Student: Which surface of the target does this binder cover?

Tutor: The target is 2-amino-4-hydroxy-6-hydroxymethyldihydropteridine diphosphokinase. The 63-residue minibinder lays its first helix across several strands, an adjoining loop and the enzyme's N-terminal stretch. All structures and outcomes here are computed by comparing predicted interfaces, not measured.

Student: The target sequence is: MEPKVVEAYVGLGSNFGDRESFLQQAVSKLDSHPHISVIASSSIFETEPVGYLDQDSFLNMVIQMDTSLEPEPLLDTLLAIEKELGRTREIRWGPRTIDLDLLLYGRESINTPTLTVPHPRMTERAFVMVPLVELVHRSQDALFASLTEQLEKLEGKEGVTLWKKTQLLKESGLFAN

The starting binder, our first baseline, is: MRRLLRYMRIRAVLFRRTLARLEQAKAAGVDPEVVDAAIARAIRFHERFERWARRELRRLRRQ

In silico complex, binder last:
Amino acid sequence: MEPKVVEAYVGLGSNFGDRESFLQQAVSKLDSHPHISVIASSSIFETEPVGYLDQDSFLNMVIQMDTSLEPEPLLDTLLAIEKELGRTREIRWGPRTIDLDLLLYGRESINTPTLTVPHPRMTERAFVMVPLVELVHRSQDALFASLTEQLEKLEGKEGVTLWKKTQLLKESGLFAN
Amino acid sequence: MRRLLRYMRIRAVLFRRTLARLEQAKAAGVDPEVVDAAIARAIRFHERFERWARRELRRLRRQ
């Protein structure tokens, strides 16, 4: 019986330390996972900090990947990578070495006590929507067309600026470092 | 041994999907040189995995 594989999208953010290095390490840990293959990454965008004073701005990006993990084990994997890279979730709006959020899991709607997919309020957050739509705007998929239209109407986009353009976005392929 | 064989099947599916997605990117107008480089990287990764998996399979058969 052939294993089921699902297309998923993960949001990544960092506002502490060597932000790009943390993003890169997180992508590398995902791509090296036995049940995950990273397919493409968005450009890295910069957004203004929220919360504690004297923080660097956030760097945000989104990746497209294939996985044979079910949603809950995938969430567990994301949380484990955050912990390995030194993230604590004890301080709301505090420094974040890395933040990994499951945005989409195939075309599924998931609503359990531990997991909500599509990610809650993602369509209201420019720092998620800008990189996500960058990855998917050329798709004929109805969900992605809807996300593209929602981004056009979204407030706060001007606070999300290109920080580093990825070679993968230009050519739509594997992650380039 | 059963876990290793399942793992090999999972990696084979992921590899085939990666190649299919890269061919789709090429058909959609992505620069062929970039796509071909990505295909080569995917193949090298899969070949390293296959070599490791075959060595592990031989080890387990000796037990």
């Amino acid at each position: 019986m052939e294993p089921k594989v699902v297309e998923a999208y993960v949001g990544l953010g960092s506002n502490f330390g060597d932000r790009e290095s943390f993003l890169q390490q997180a992508v590398s840990k995902l791509d090296s996972h036995p049940h995950i293959s990273v397919i493409a990454s968005s450009s890295i965008f910069e957004t203004e900090p929220v919360g504690y004073l004297d923080q660097d701005s956030f760097l945000n990006m989104v990746i497209q990947m294939d996985t044979s993990l079910e949603p809950e084990p995938l969430l567990d994997t994301l949380l484990a990578i955050e912990k390995e890279l030194g993230r604590t979730r004890e301080i709301r709006w505090g420094p974040r070495t890395i933040d990994l959020d499951l945005l989409l899991y195939g075309r599924e709607s998931i609503n359990t006590p531990t997991l909500t997919v599509p990610h809650p309020r993602m369509t209201e957050r420019a720092f998620v929507m800008v990189p996500l739509v960058e990855l998917v705007h050329r798709s004929q998929d109805a969900l992605f067309a809807s996300l593209t239209e929602q981004l056009e109407k979204l407030e706060g986009k001007e606070g999300v600026t290109l920080w580093k353009k990825t070679q993968l976005l230009k050519e739509s392929g594997l992650f380039a470092n | 041994m059963r876990r290793l064989l399942r793992y090999m099947r999972i990696r084979a599916v992921l590899f085939r999907r990666t190649l299919a997605r890269l061919e789709q990117a090429k058909a959609a107008g992505v620069d062929p040189e970039v796509v071909d480089a990505a295909i080569a990287r995917a193949i090298r990764f899969h070949e390293r995995f296959e070599r490791w998996a075959r060595r592990e399979l031989r080890r387990l058969r000796r037990q």

Binder R9 rests on target P3, while R21 lies against target E7 and I39 and forms salt bridges with E7 and D66. Does R9A/R21Q make this a better binder?

Tutor: No, it is predicted to be a worse one, with no reliable pose. Losing the charge that pairs with E7 and D66 is a plausible cause, though the substitutions aren't separated.

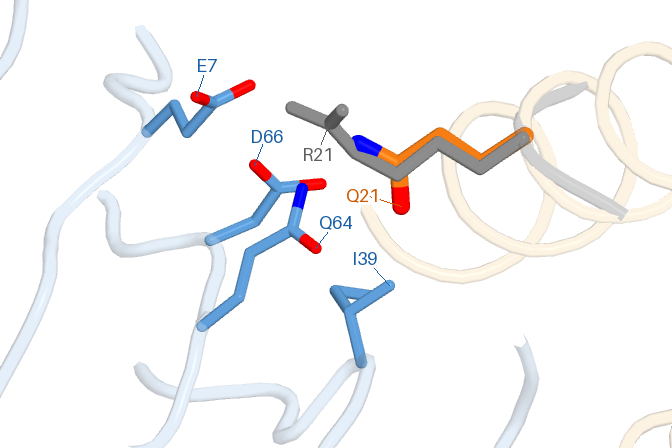
R21Q overlaid on the baseline pose near target E7, I39, Q64 and D66, with the old side chain gray, the new one orange and target residues blue. Here and below, any dashes link polar atoms that lie close in one sampled model; the text follows the consensus of the predictions, so the two can differ.

Student: Binder Y7 sits against target P34, and A25 has no stable contact. Is Y7L/A25L better, worse or a tie?

Tutor: Better in the prediction, so it becomes the baseline. The pose shifts: L7 meets target P34 and H35, L25 grazes L168, and binder V34 reaches Q167 and L168, while binder I10 leaves H35. Broader nonpolar contact may explain the gain, but neither leucine can take sole credit.

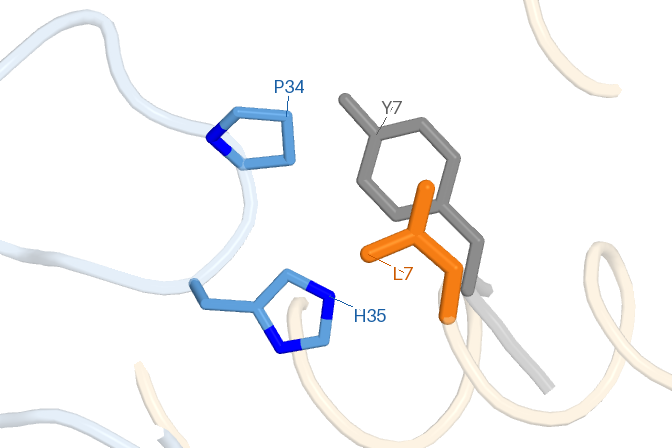
Y7L beside target P34 and H35.

Student: V30, in the binder's loop, brushes target Q167. Does V30N compromise recognition?

Tutor: No, modelled recognition is essentially unaffected. N30 hydrogen-bonds to the backbone of target L174, perhaps only replacing a bond to water. The baseline keeps valine.

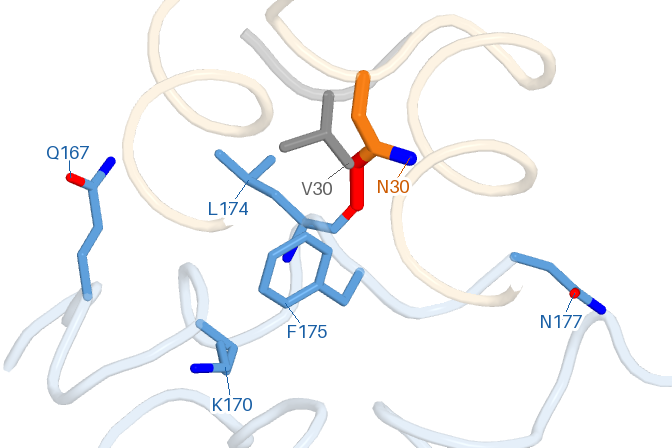
V30N with target Q167, K170, L174, F175 and N177.

Student: Binder R11 leans on target P34 and hydrogen-bonds to the backbone of H33, P34 and I36. Does R11L improve the binder?

Tutor: No, it is predicted to be far worse, and can't be placed with confidence. Leucine's side chain donates no hydrogen bonds, so an anchor to that backbone is probably lost.

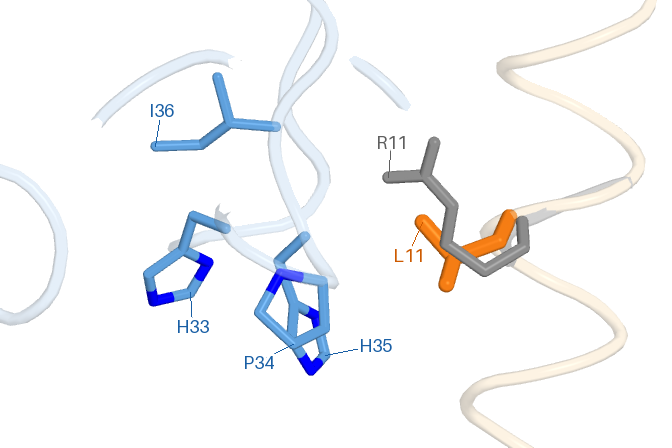
R11L overlaid on the baseline pose beside target H33 through I36.

Student: Binder R9 now only skims target P3. How would you tag R9H: better, worse or tie?

Tutor: A computed tie, so R9 stays. Histidine settles against P3, suggesting that arginine is dispensable here. That also points toward R21Q as the likelier problem in R9A/R21Q, although histidine is not alanine.

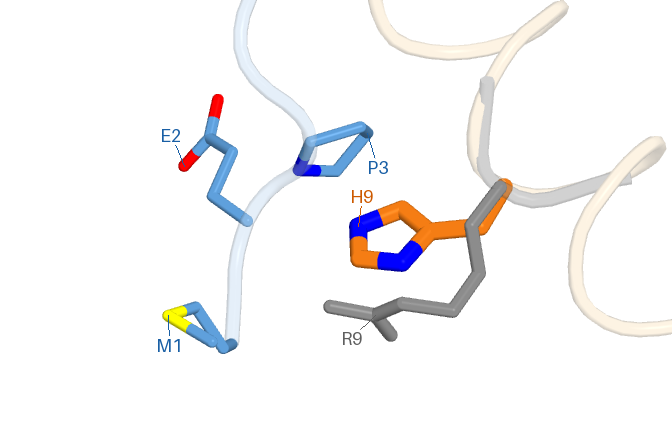
R9H next to target M1, E2 and P3.

Student: Binder I10 fits against target P3 and S68, while A28 has no lasting partner. Does I10V/A28K compromise recognition?

Tutor: No, predicted recognition is about the same, and the baseline stands. V10 keeps those contacts and adds target H35, and K28 stays free. Binder R11 loses its bond to H33, and binder V34 leaves Q167 and L168. Valine, also branched and nonpolar, seems an adequate stand-in.

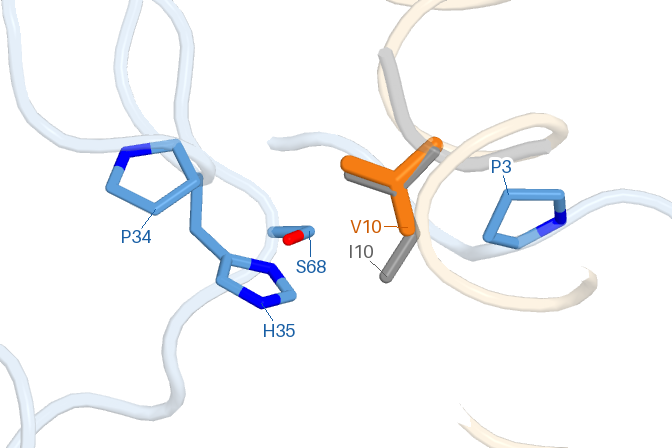
I10V among target P3, P34, H35 and S68.

Student: A38, on the binder's second helix, lightly touches target L168. Does A38Q make a better binder?

Tutor: No, it is predicted to be no different, and isn't kept. Q38 lies against target L168 and L169, and binder R41 and R44 form salt bridges with target D31 and E171, respectively, while R11's bond to H33 goes. Extra contacts need not add up to a gain.

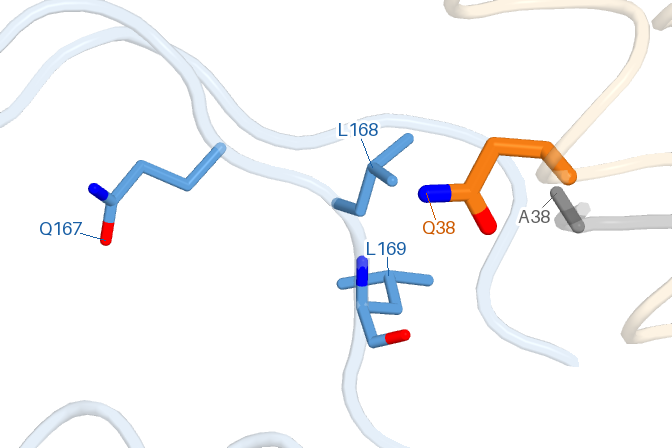
A38Q beside target Q167, L168 and L169.

Student: Binder R17 lies over target V5 and forms a salt bridge with D66, and V30 grazes Q167. Is R17D/V30F better, worse or tied?

Tutor: Far worse in the prediction, with no dependable pose. Aspartate would put a negative charge beside target D66, likely turning attraction into repulsion. The bulky phenylalanine may contribute too.

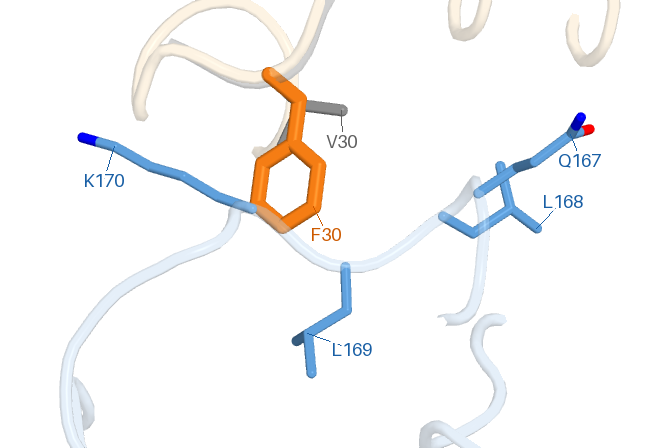
V30F overlaid on the baseline pose near target Q167 through K170.

Student: Binder L7 contacts target P34 and H35, and L25 just reaches L168. Does L7M/L25V compromise recognition?

Tutor: Yes, modelled recognition suffers. M7 keeps only P34, and binder V34 leaves L168, although binder V25 and L22 gain target L169 and I10 regains H35. Leucine may fit position 7 better, but these mixed changes give no clear explanation.

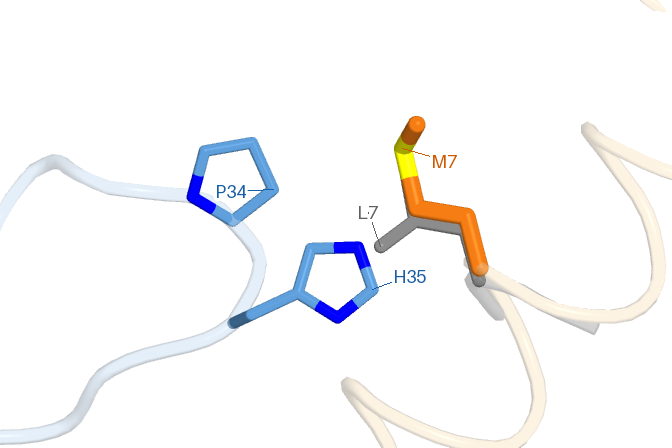
L7M beside target P34 and H35.

Student: Binder R11 holds the target backbone around P34, and F45 rests on target S32. Does R11Q/F45Y give a better binder?

Tutor: No, a far worse one is predicted, without a trustworthy pose. Glutamine can donate hydrogen bonds but lacks arginine's reach and charge. That reading fits R11L, though F45Y can't be cleared.

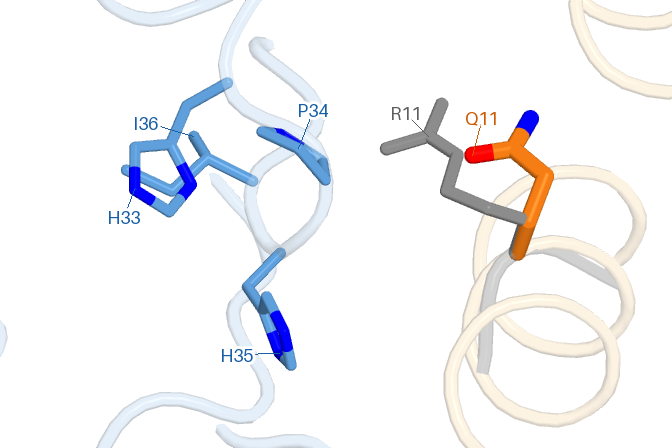
R11Q overlaid on the baseline pose beside target H33 through I36.

Student: R11M alone replaces that same backbone-binding arginine with a long, flexible side chain. Better, worse or tie?

Tutor: Far worse, the prediction says, and again the placement is uncertain. Length seems insufficient: the target's backbone carbonyls probably need arginine's guanidinium group.

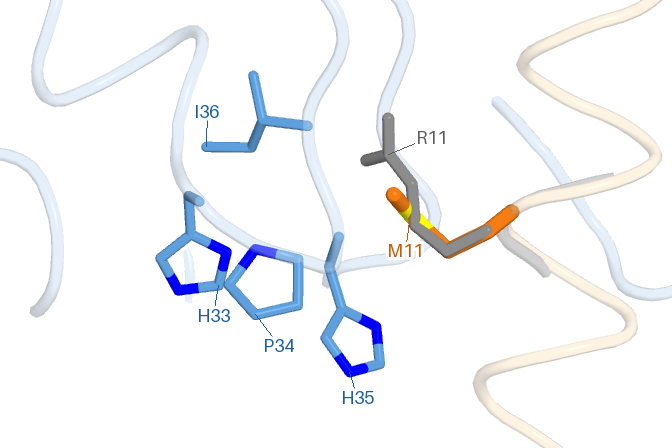
R11M overlaid on the baseline pose beside target H33 through I36.

Student: Binder L7 covers target P34 and H35, and I10 covers P3 and S68. Does swapping them, L7I/I10L, compromise recognition?

Tutor: Yes, recognition is predicted to weaken. The pose shifts, I7 only skims P34, and although L10 adds H35, binder L14 loses target H35 and I36. These side chains are isomers, so where they branch likely matters.

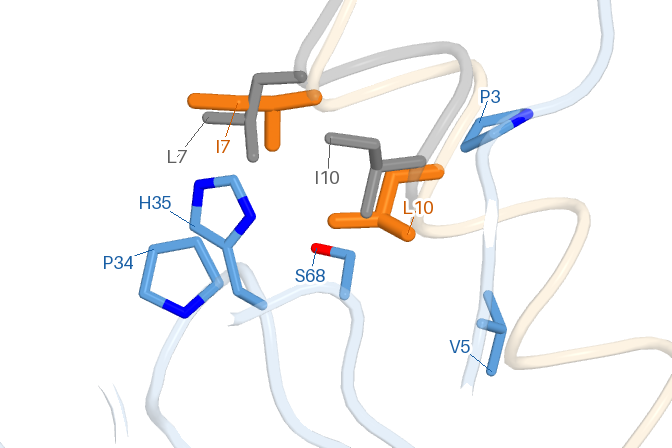
L7I/I10L with target P3, V5, P34, H35 and S68.

Student: F45, on the binder's second helix, sits against target S32. Does F45K make this a better binder?

Tutor: Yes, it is predicted to, and this is the new baseline. K45 forms a salt bridge with target D31 and hydrogen-bonds to its backbone, though binder R11 loses its bond to H33. An amine seems to suit this acidic spot better than an aromatic ring.

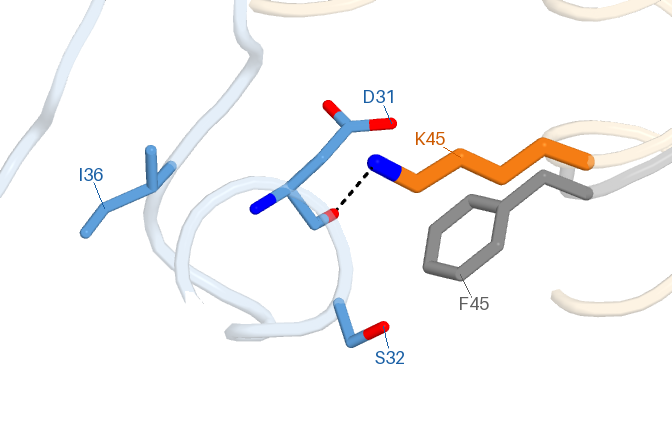
F45K near target D31, S32 and I36.

Student: Binder I10 nestles against target P3 and S68. Which tag fits I10S: better, worse or tie?

Tutor: Worse, by a large computed margin. S10 still meets P3 and hydrogen-bonds to S68, but binder R9 loses P3 and V34 loses Q167. The new bond apparently can't repay the lost nonpolar bulk.

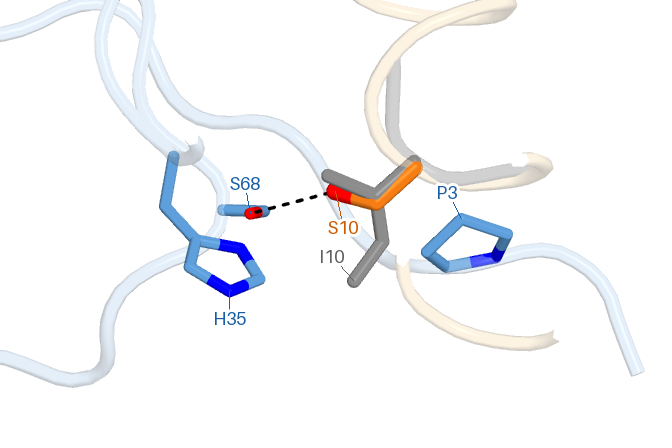
I10S among target P3, H35 and S68.

Student: G29, in the binder's loop, makes glancing contact with target R138. Does G29W compromise recognition?

Tutor: Yes, predicted recognition is poorer. Tryptophan finds no steady partner, and the loop may need backbone angles that glycine adopts most easily.

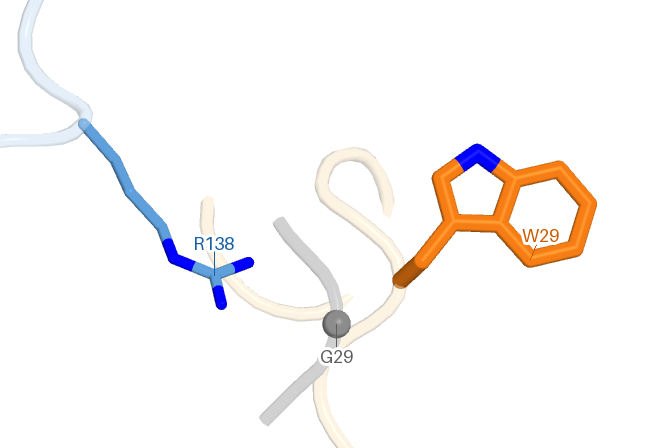
G29W near target R138.

Student: Binder L25 brushes target A40 and L168, and the backbone of A28 hydrogen-bonds to target R138. Does L25K/A28D improve the binder?

Tutor: Yes, the predicted gain is large, and both substitutions join the baseline. K25 hydrogen-bonds to target Q64, and D28 rests against R138. Polar side chains seem to suit this patch, and aspartate may complement R138's charge, though no salt bridge appears. Their separate contributions are unknown.

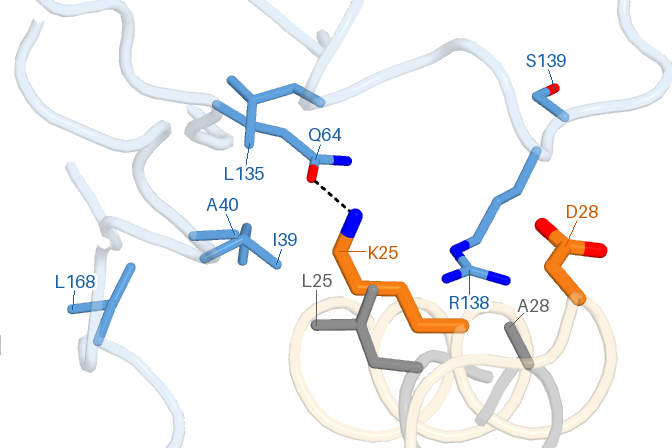
L25K/A28D with target residues including A40, Q64, R138 and L168.

Student: The backbone of binder G29 now hydrogen-bonds to target R138, and K45 pairs with target D31. Is G29Q/K45Y better, worse or a tie?

Tutor: Worse, as modelled. Q29 only grazes R138, and Y45 leaves D31 for target F175. Either lost polar interaction could be responsible, despite a new bond from binder R17 to the backbone of target V5.

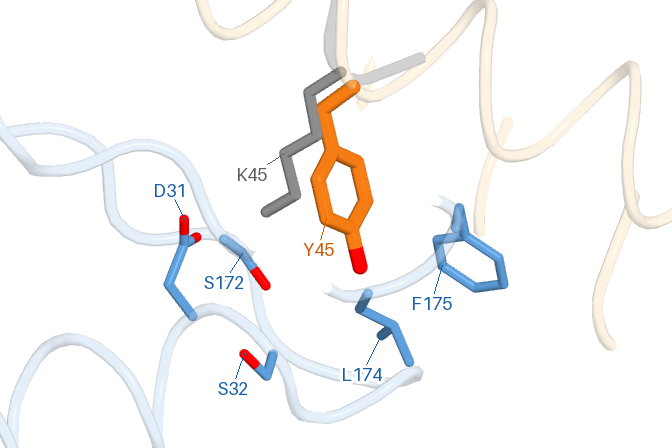
K45Y with target D31, S32, S172, L174 and F175.

Student: In this baseline, binder I10 rests on target P3. Does I10A compromise recognition?

Tutor: Yes, recognition is expected to decline. A10 makes only faint contact with target P3, H35 and S68, and binder L14 loses I36, though R17 gains that bond to V5. Alanine is probably too small to fill the space.

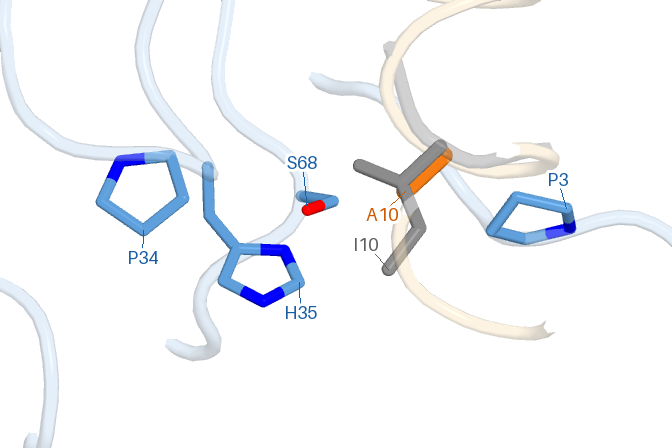
I10A among target P3, P34, H35 and S68.

Student: Which design comes out best overall?

Tutor: The one carrying Y7L/A25K/A28D/F45K relative to the start. It is predicted to be far better, with a confidently modelled interface. Its sequence is: MRRLLRLMRIRAVLFRRTLARLEQKKADGVDPEVVDAAIARAIRKHERFERWARRELRRLRRQ

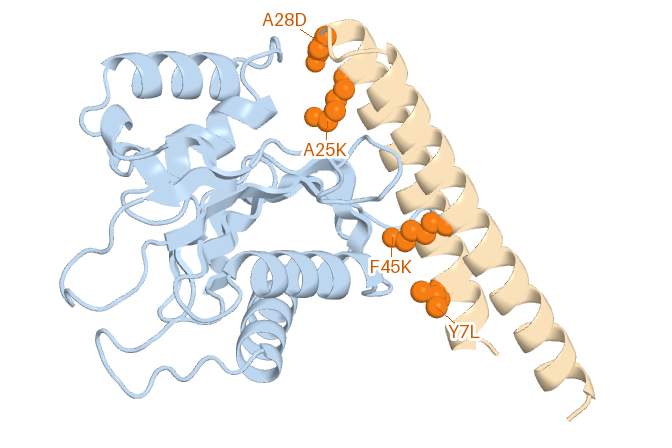
The whole final complex, with the target pale blue, the binder pale orange and side chains that differ from the start as orange spheres.

Student: So what does this target want from a binder?

Tutor: The predictions favor a helix with nonpolar contacts flanked by arginines. Binder R11, bonded to the target backbone at P34 and I36, looks the most demanding. Binder R17 and R21 meet the target's acidic D66, with R21 also reaching E7, though their importance is inferred from paired substitutions. Position 10 favors isoleucine, or perhaps valine, against target P3, and position 7 appears to suit leucine against P34. Binder V13 and L14 cover target V5, R16 pairs with E2, and T18 bonds to S37, but no variant tests these.

Farther out, the predictions favor binder K45 by target D31, K25 together with D28 by target Q64 and R138, and glycine at 29. Binder positions 9, 30 and 38 each tolerate a polar replacement without gain. They argue against replacing R11, removing positive charge opposite D66, putting a small residue at 10, especially a polar one, or adding bulk at 29.